Editing a minibinder against a phage envelope protein

The target is a phage envelope protein from bacteria, or possibly one domain of it: MFTIAQIKEAHNKVKSGADFPKYIQDLINLGVIGYDTFVTDGHVEYFGSNNYRTTAKETYDTLAVATSANKERFIELLVMHQEGQTDYLTFCQQAAQCGIAQWTVNIIDKTCTYYDCNQNSILIEKIPL

The starting binder is a 73-residue minibinder: QSPRRRFAAAFRRIRRLLREGREPTEEDKEEAIRALLRLPFQDLFHVPSRETLEEPGVAAAFREIMEAAARAQ

The predicted pose of the binder on its target:
């Protein structure tokens, strides 16, 4: 079973965005299937087979997540973020305001799914690679 | 300008050229590569959207830039 220390080791080999494919392969080799990012505080849960999970600590102070999702506004803000107009923390703040509580990256399926507070799927994107 | 914004701008230019049926120059590609080499790891999970990569030629251009950047570091 993979550990958070092993994930951090793979992460530490990354010098730039160009290392993303290698990082993903390292996670696959560790047995990681995907990870959940929680908008409220930025903690990440990496998961594998047999319901195994391990957690990276929160990365920012608690954000209030709106109880109703605004899909159309969220898509606009997501595109702006992907275009480089916002940094990560700003994007997380905007996601919270739009009622996005978490997103799940599945490395095998190459998808990112955004969820509201009630685990309703709001948006599914196919990620590159 | 931040590395994320710089990469987005460089890649947006490449996408525009491809939409117009034009080939990106080596200078266009080098700018995207330089920006990608400075892109912080925490920004890796919000790369071009699937819709963007489904535009004609864009996935191939993105892959070429990623591979060239990996060789350059």
């Amino acid at each position: 079973m993979f550990t958070i220390a092993q994930i951090k080791e793979a992460h530490n080999k990354v010098k730039s965005g160009a290392d993303f494919p290698k990082y993903i392969q390292d996670l696959i080799n560790l047995g990681v299937i995907g990870y959940d990012t929680f908008v409220t505080d930025g903690h990440v849960e990496y998961f594998g087979s047999n319901n195994y999970r391990t957690t990276a600590k929160e990365t920012y102070d608690t954000l209030a997540v709106a109880t109703s999702a605004n899909k159309e506004r969220f898509i606009e803000l997501l595109v702006m973020h992907q275009e480089g107009q916002t940094d990560y923390l700003t994007f997380c703040q905007q996601a919270a305001q739009c009622g996005i509580a978490q997103w799940t990256v599945n490395i095998i399926d190459k998808t990112c799914t955004y969820y509201d507070c009630n685990q309703n799927s709001i948006l599914i994107e196919k990620i590159p690679l | 300008q931040s590395p994320r914004r710089r990469f987005a701008a460089a890649f947006r230019r490449i996408r525009r050229l491809l939409r117009e049926g034009r080939e990106p120059t080596e200078e266009d590609k080098e700018e995207a590569i330089r920006a990608l080499l400075r892109l912080p790891f925490q920004d890796l999970f919000h790369v071009p959207s699937r819709e963007t990569l489904e535009e004609p030629g864009v996935a191939a251009a993105f892959r070429e830039i990623m591979e060239a950047a990996a060789r350059a570091q």

The site on the target includes the stretch from His11 to Tyr23, the helices and loop from Ile75 to Phe91, strand residues Trp103 and Tyr114, and the tail from Leu123 to Leu129. None of these binders has been made or tested, so every structure and outcome is a prediction. Each mutant is compared with the baseline, the best design so far.

What does L39I do in a binder loop? It leaves the prediction essentially unchanged, and the baseline stays. Neither isomer gives the binder a reliable position on the target, so there are no contacts to compare.

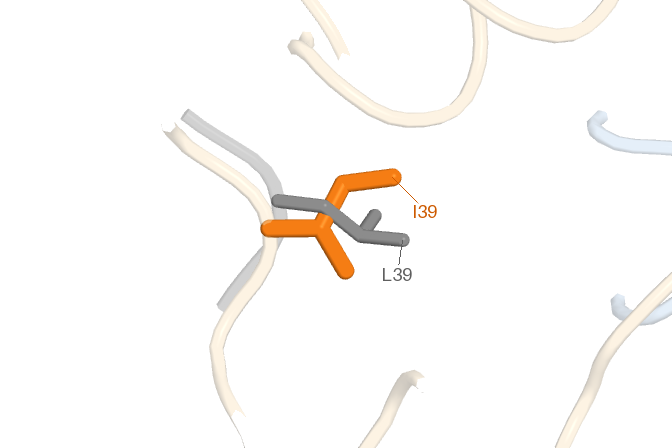
L39I, with the old binder laid onto the new pose and no target residue near enough to draw; close-ups show old side chains in gray, new ones in orange and target residues in blue. Each close-up shows one of several predicted models, with close polar atoms joined by dashes; the text counts only contacts that most of the models share.

How does R4Y/D43L fare? It is computed to be unfavorable and is dropped. Charged residues in binder helices 1 and 3 become more hydrophobic, but docking remains uncertain and contacts cannot explain the loss.

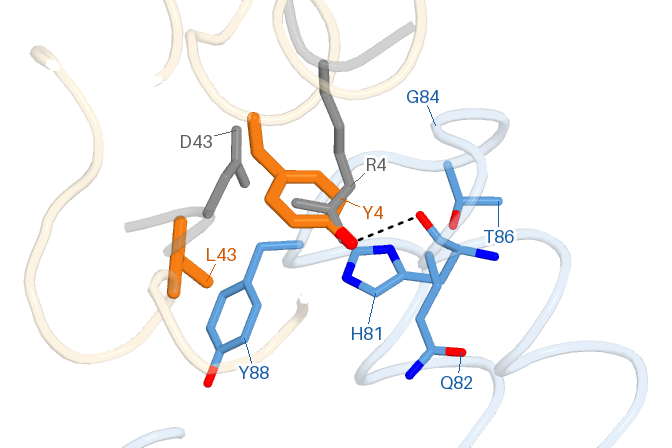
R4Y/D43L with target His81, Gln82, Gly84, Thr86 and Tyr88.

What about L36K/L37S, in binder helix 2? This mutant comes out behind in the prediction and is set aside. Adjacent leucines turn polar, and neither version has a dependable pose from which to read a cause.

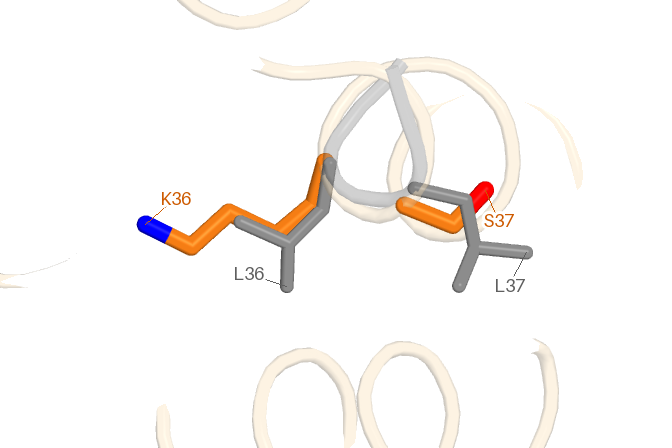
L36K/L37S, with the old binder laid onto the new pose and no target residue within drawing range.

What happens with M66I, in binder helix 4? It comes out about level in the prediction, so Met66 stays. Exchanging a flexible hydrophobic side chain for a branched one leaves the binder's placement unresolved.

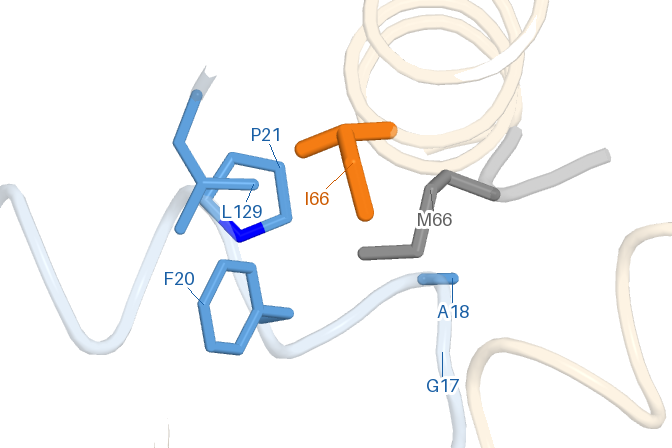
M66I with target Gly17, Ala18, Phe20, Pro21 and Leu129.

How does F45P/V47M compare? It is computed to be favorable and becomes the baseline. The binder now settles into a credible pose, with Pro45 in helix 3 against the target's Phe20 and Val105, and Met47 in the next loop against the target's Gln82. Proline's compact, rigid ring may suit this hydrophobic patch, though the two edits cannot be credited separately.

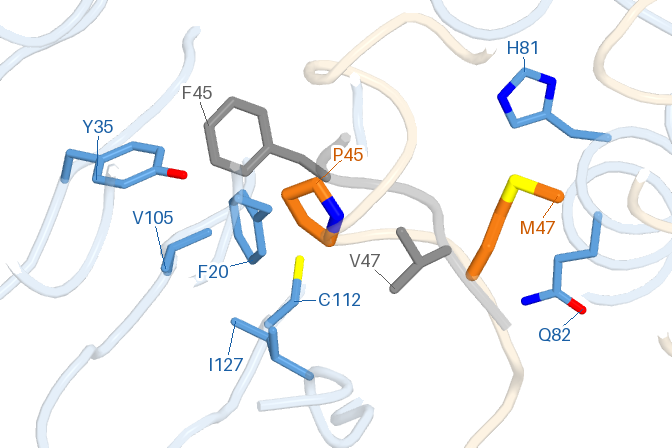
F45P/V47M with target Phe20, His81, Gln82 and Val105 among the residues drawn.

What follows from L37S/H46M? The mutant is computed to be unfavorable and is not kept. Binder Leu37 only grazes the target's Ser16 and Ala18, whereas His46 lies against the target's Phe91, Trp103 and Tyr114, hydrogen bonding to Tyr114 and, through its backbone, to Gln82. With both replaced, the pose becomes uncertain. Losing a ring among those aromatics is a plausible cause, but Ser37 may contribute.

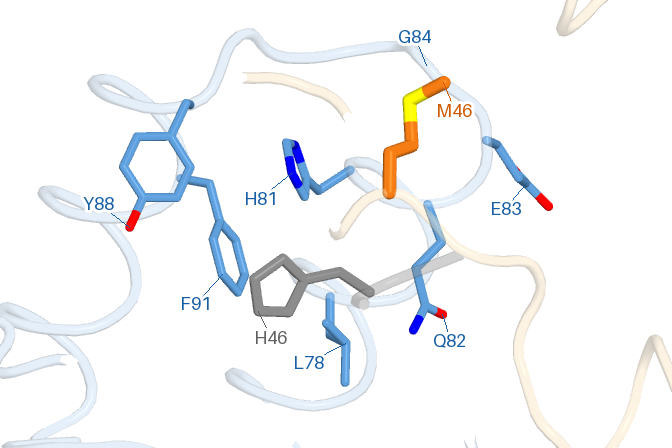
H46M with target Leu78, His81, Gln82, Tyr88 and Phe91 among the residues drawn.

Where does L36A/L44A/H46F/L53A land? It comes out far ahead in the prediction, and all four edits carry forward. Binder Phe46 gives up histidine's hydrogen bonds and nestles among the target's Leu78, His81, Tyr88, Phe91 and Trp103, a largely aromatic pocket that should suit a nonpolar ring. Ala44 keeps leucine's contact with target Gly17 and Phe20, while Ala36 only brushes Ser16 and Ala18. In a binder loop, Ala53 rests along target Lys126, Ile127 and Pro128, where leucine hardly reached Lys126.

Elsewhere, binder Phe41 gains contact with target Ser16 and Gly17, and binder Arg12 loses a salt bridge to Glu83. Smaller side chains may let the surfaces approach more closely, but no edit is isolated.

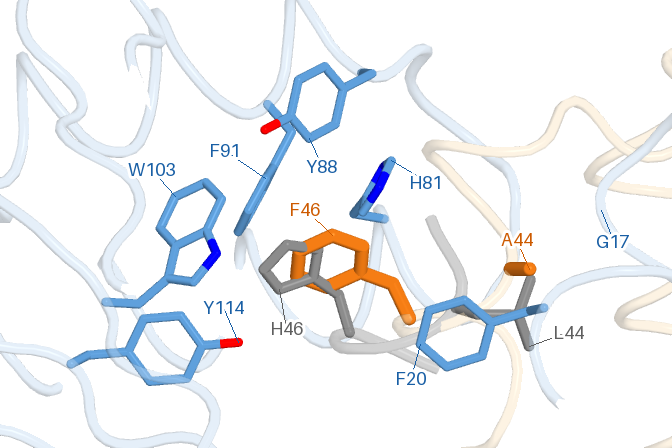
H46F/L44A with target Gly17, Phe20, His81, Tyr88, Phe91, Trp103 and Tyr114.

What does M66L change? It is computed to be favorable and joins the baseline. Binder Leu66 covers the target's Ala18 and Pro21 as methionine did, and binder Ala70 now reaches Ala18 too. Leucine may seat helix 4 more snugly. The earlier isoleucine was tried in a binder with no settled pose, so it offers no direct comparison.

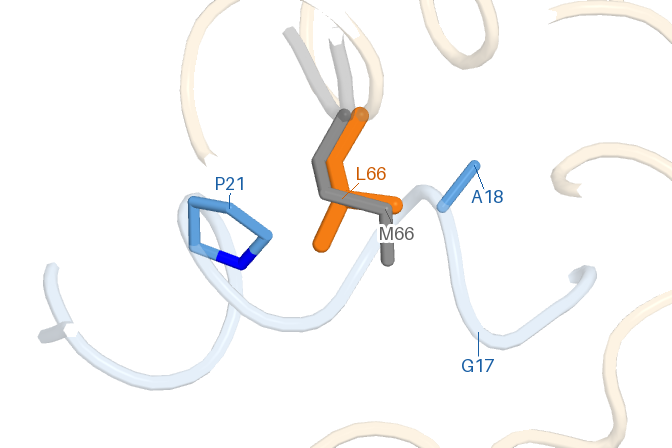
M66L with target Gly17, Ala18 and Pro21.

How does D43E/F46L turn out? It falls far behind in the prediction and is discarded. Binder Leu46 leaves the aromatic pocket for the target's Gly17 and Phe20. Glu43 abandons aspartate's hydrogen bond to target His81 and bonds instead to target His11, Tyr23 and Tyr46. Helix 3 has evidently shifted, and the new bonds do not appear to compensate for the vacated pocket. Either edit could drive the move.

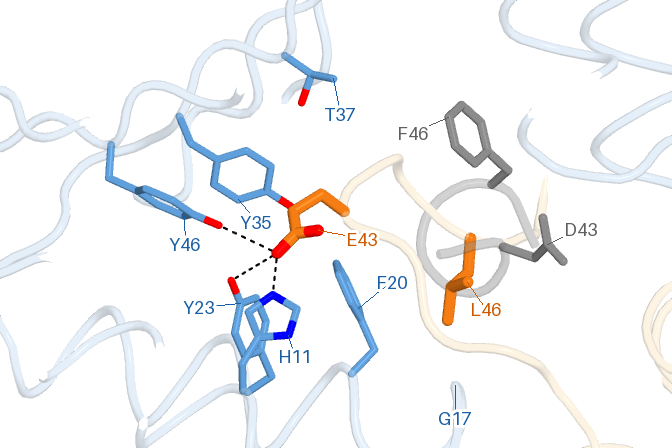
D43E/F46L with target His11, Gly17, Phe20, Tyr23, Tyr35 and Tyr46 among the residues drawn.

What if F46H/A53L restores two starting residues? The result is computed to be strongly unfavorable, and the baseline stands. The binder no longer docks reliably once Phe46 is gone from the target's pocket and Ala53 from its tail. Ala36 and Ala44 are still present, which suggests that the earlier gain depends on position 46, position 53 or both.

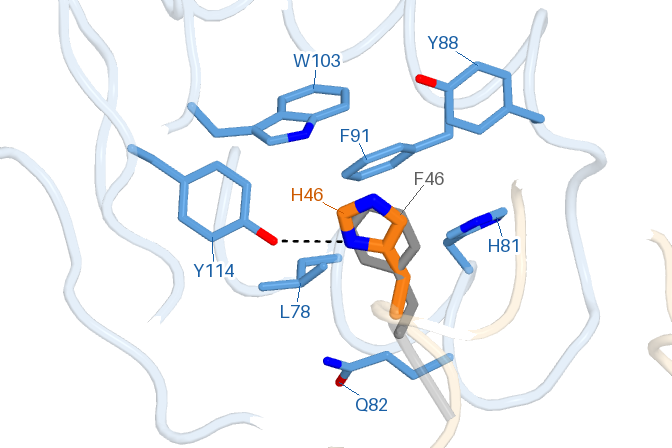
F46H with target Leu78, His81, Tyr88, Phe91 and Trp103 among the residues drawn.

What is the effect of L37I/T52A? It comes out ahead in the prediction, and both edits are kept. Binder Ile37 makes a backbone hydrogen bond to the target's Ser16, which leucine only skimmed, so the side chain may act by repositioning the end of helix 2. Loop position 52 has no lasting target contact before or after, and its share is unknown.

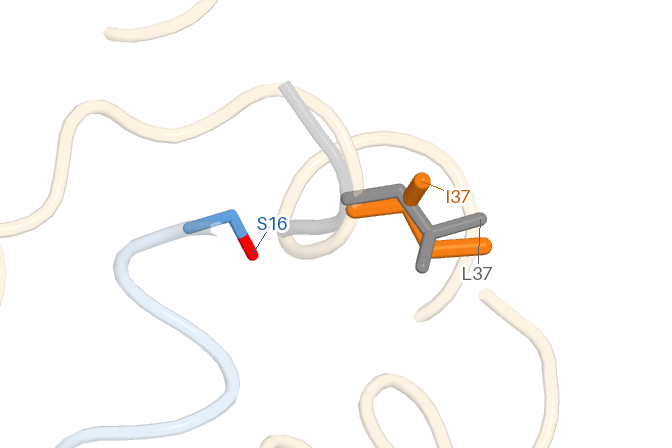
L37I with target Ser16.

How does the binder respond to L39M? The edit is computed to be unfavorable, so Leu39 stays. Both residues lie against the target's Gly17 and form a hydrogen bond with it between backbones, and the mutant even adds a bond from the backbone of binder Ala36 to target Ser16. The contacts do not account for the loss.

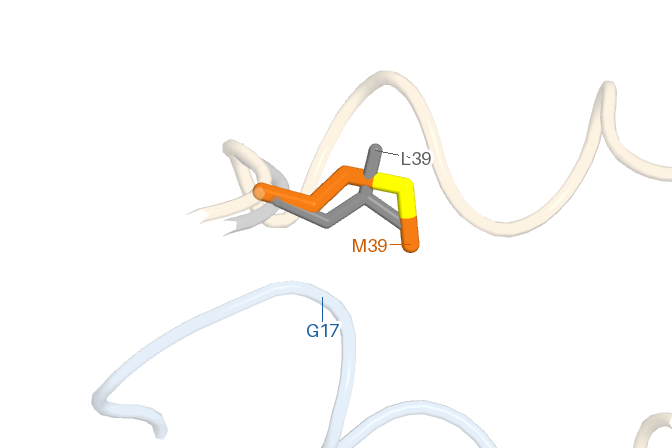
L39M with target Gly17.

What does F41Q do in binder helix 3? It comes out far behind in the prediction and is rejected. Phe41 spreads across the target's His11, Val14, Ser16, Gly17, Phe20 and Tyr23. Glutamine hydrogen bonds to His11 but keeps only His11 and Val14 in contact, and binder Asp43 loses its bond to target His81. A polar amide seems a poor substitute for a broad hydrophobic ring here.

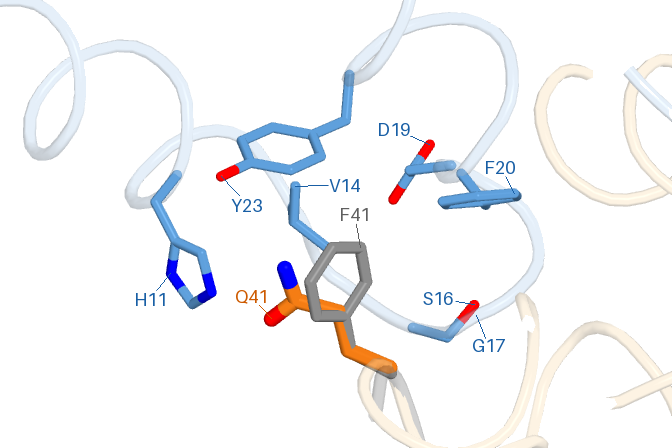
F41Q with target His11, Val14, Ser16, Gly17, Phe20 and Tyr23 among the residues drawn.

And R4S, in binder helix 1? It is computed to be favorable and enters the baseline. Arg4 lies along the target's Gly84, Thr86 and Asp87, bonding to the Thr86 backbone, whereas serine only lightly meets Glu83 and Gly84. Binder Ser2 gains a hydrogen bond to the Gly84 backbone, while Met47 loses its contact with target Gln82. The shorter side chain may let the binder's N terminus settle against this loop.

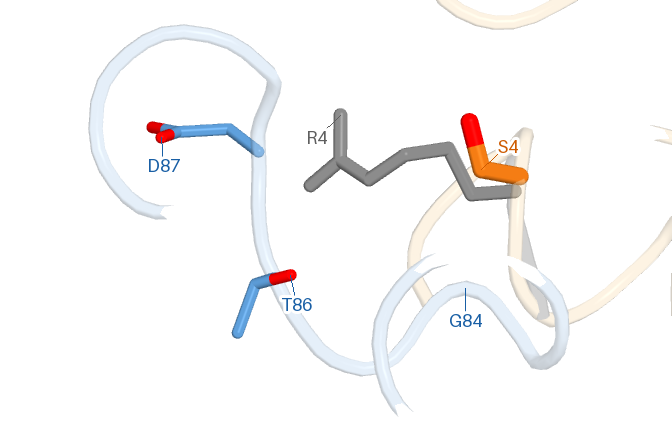
R4S with target Gly84, Thr86 and Asp87.

How does F11R/A70Q perform? It is computed to be strongly unfavorable and is left out. Binder Arg11 bonds to the backbone of target Gln82, where phenylalanine had no steady contact. Gln70 trades alanine's close fit on target Ala18 for glancing contact with Ala18, Asp19 and Lys22. Binder Glu54, Ala59 and Phe62 also let go of the target's tail. Glutamine may displace helix 4, or removing Phe11 may disturb the binder's own core.

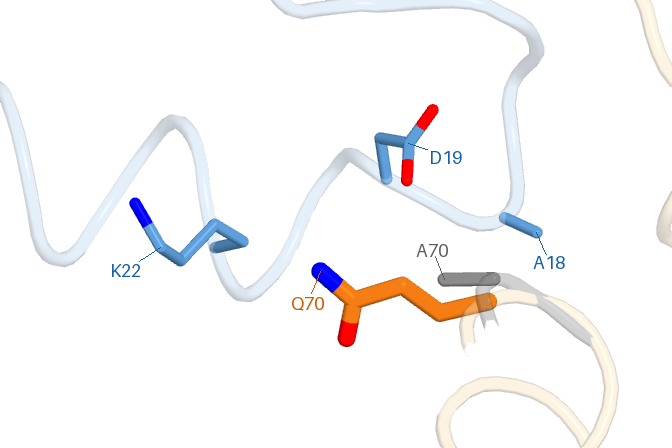
A70Q with target Ala18, Asp19 and Lys22.

What comes of F41K/A44Y/M47T/F62I? It lands far behind in the prediction, with no trustworthy pose, and is dropped. The binder swaps the Phe41 ring for a charge, adds bulk where Ala44 meets target Gly17 and Phe20, and replaces Phe62 beside target Pro128. Met47 was only marginally in contact. The result fits the earlier sensitivity of position 41, although no single edit can be blamed.

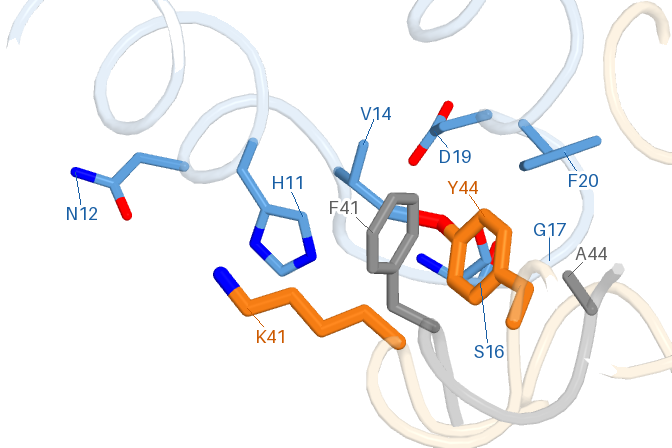
F41K/A44Y with target Val14, Ser16, Gly17 and Phe20 among the residues drawn.

What about R5K/F46L/E54Y/L66E? This mutant is computed to be strongly unfavorable and is not adopted. Its placement is uncertain. The binder again loses the pocket-filling Phe46, and a carboxylate replaces Leu66 by the target's nonpolar Ala18 and Pro21. Both are likely costs, but the changes to binder Arg5 and Glu54, which touch target Gly84 and Lys126 respectively, may also matter.

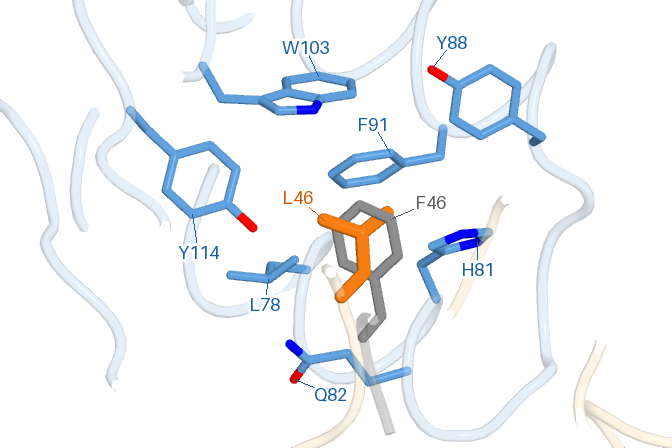
F46L with target Leu78, His81, Tyr88, Phe91 and Trp103 among the residues drawn.

How does A69D/Q73N fare at the binder's C terminus? It comes out far behind in the prediction, and the baseline is retained. Ala69 sits just within reach of target Ala18, while Gln73 leans on target Lys15 and hydrogen bonds to Ser16 and Asp19. The mutant has no dependable pose. Aspartate may be repelled by Asp19, and asparagine may be too short to keep those bonds.

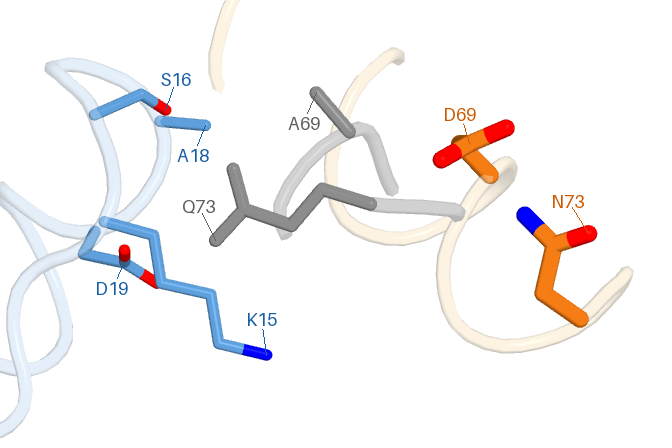
A69D/Q73N laid onto the earlier design's pose, with target Lys15, Ser16, Ala18 and Asp19.

The best design overall carries R4S/L36A/L37I/L44A/F45P/H46F/V47M/T52A/L53A/M66L. It comes out far ahead of the start in the prediction and has a confidently modelled interface: QSPSRRFAAAFRRIRRLLREGREPTEEDKEEAIRAAIRLPFQDAPFMPSREAAEEPGVAAAFREILEAAARAQ

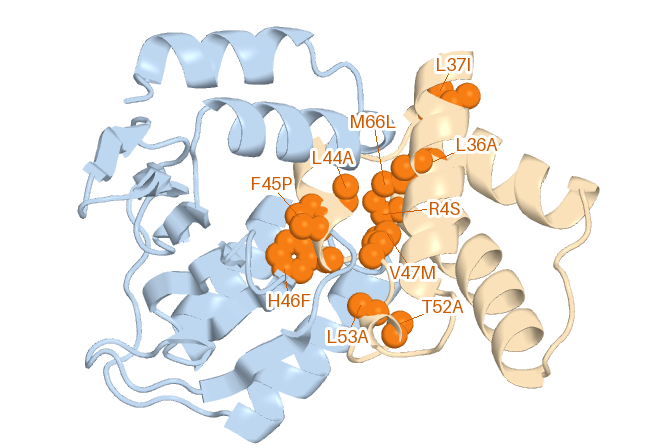
The final complex, with the target in pale blue, the binder in pale orange and side chains that differ from the start as orange spheres.

What does this target want from a binder? The predictions favor phenylalanines at both ends of a short stretch of binder helix 3: Phe41 over the target's Val14, Gly17, Phe20 and Tyr23, and Phe46 in the pocket formed by Leu78, His81, Tyr88, Phe91 and Trp103. Between them, the favored design has compact Ala44 and Pro45 against target Phe20, with Asp43 bonding to His81. Binder Leu66 and Ala70 supply nonpolar cover for target Ala18, and Ala53, Ala59 and Phe62 line target Pro128. At the edges, the predictions favor a small serine at binder position 4 and leucine over methionine at 39, while binder Ile37, Leu39 and Gln73 hydrogen bond to the target's Ser16 to Asp19 stretch.

The predictions argue against polar residues at binder position 41 and against giving up Phe46. On weaker evidence from combined edits, they also disfavor bulk at 44, 53 and 70, acids at 66 and 69, and a shorter side chain at 73. Extra hydrogen bonds do not rescue any mutant here that gives up one of the two aromatic anchors.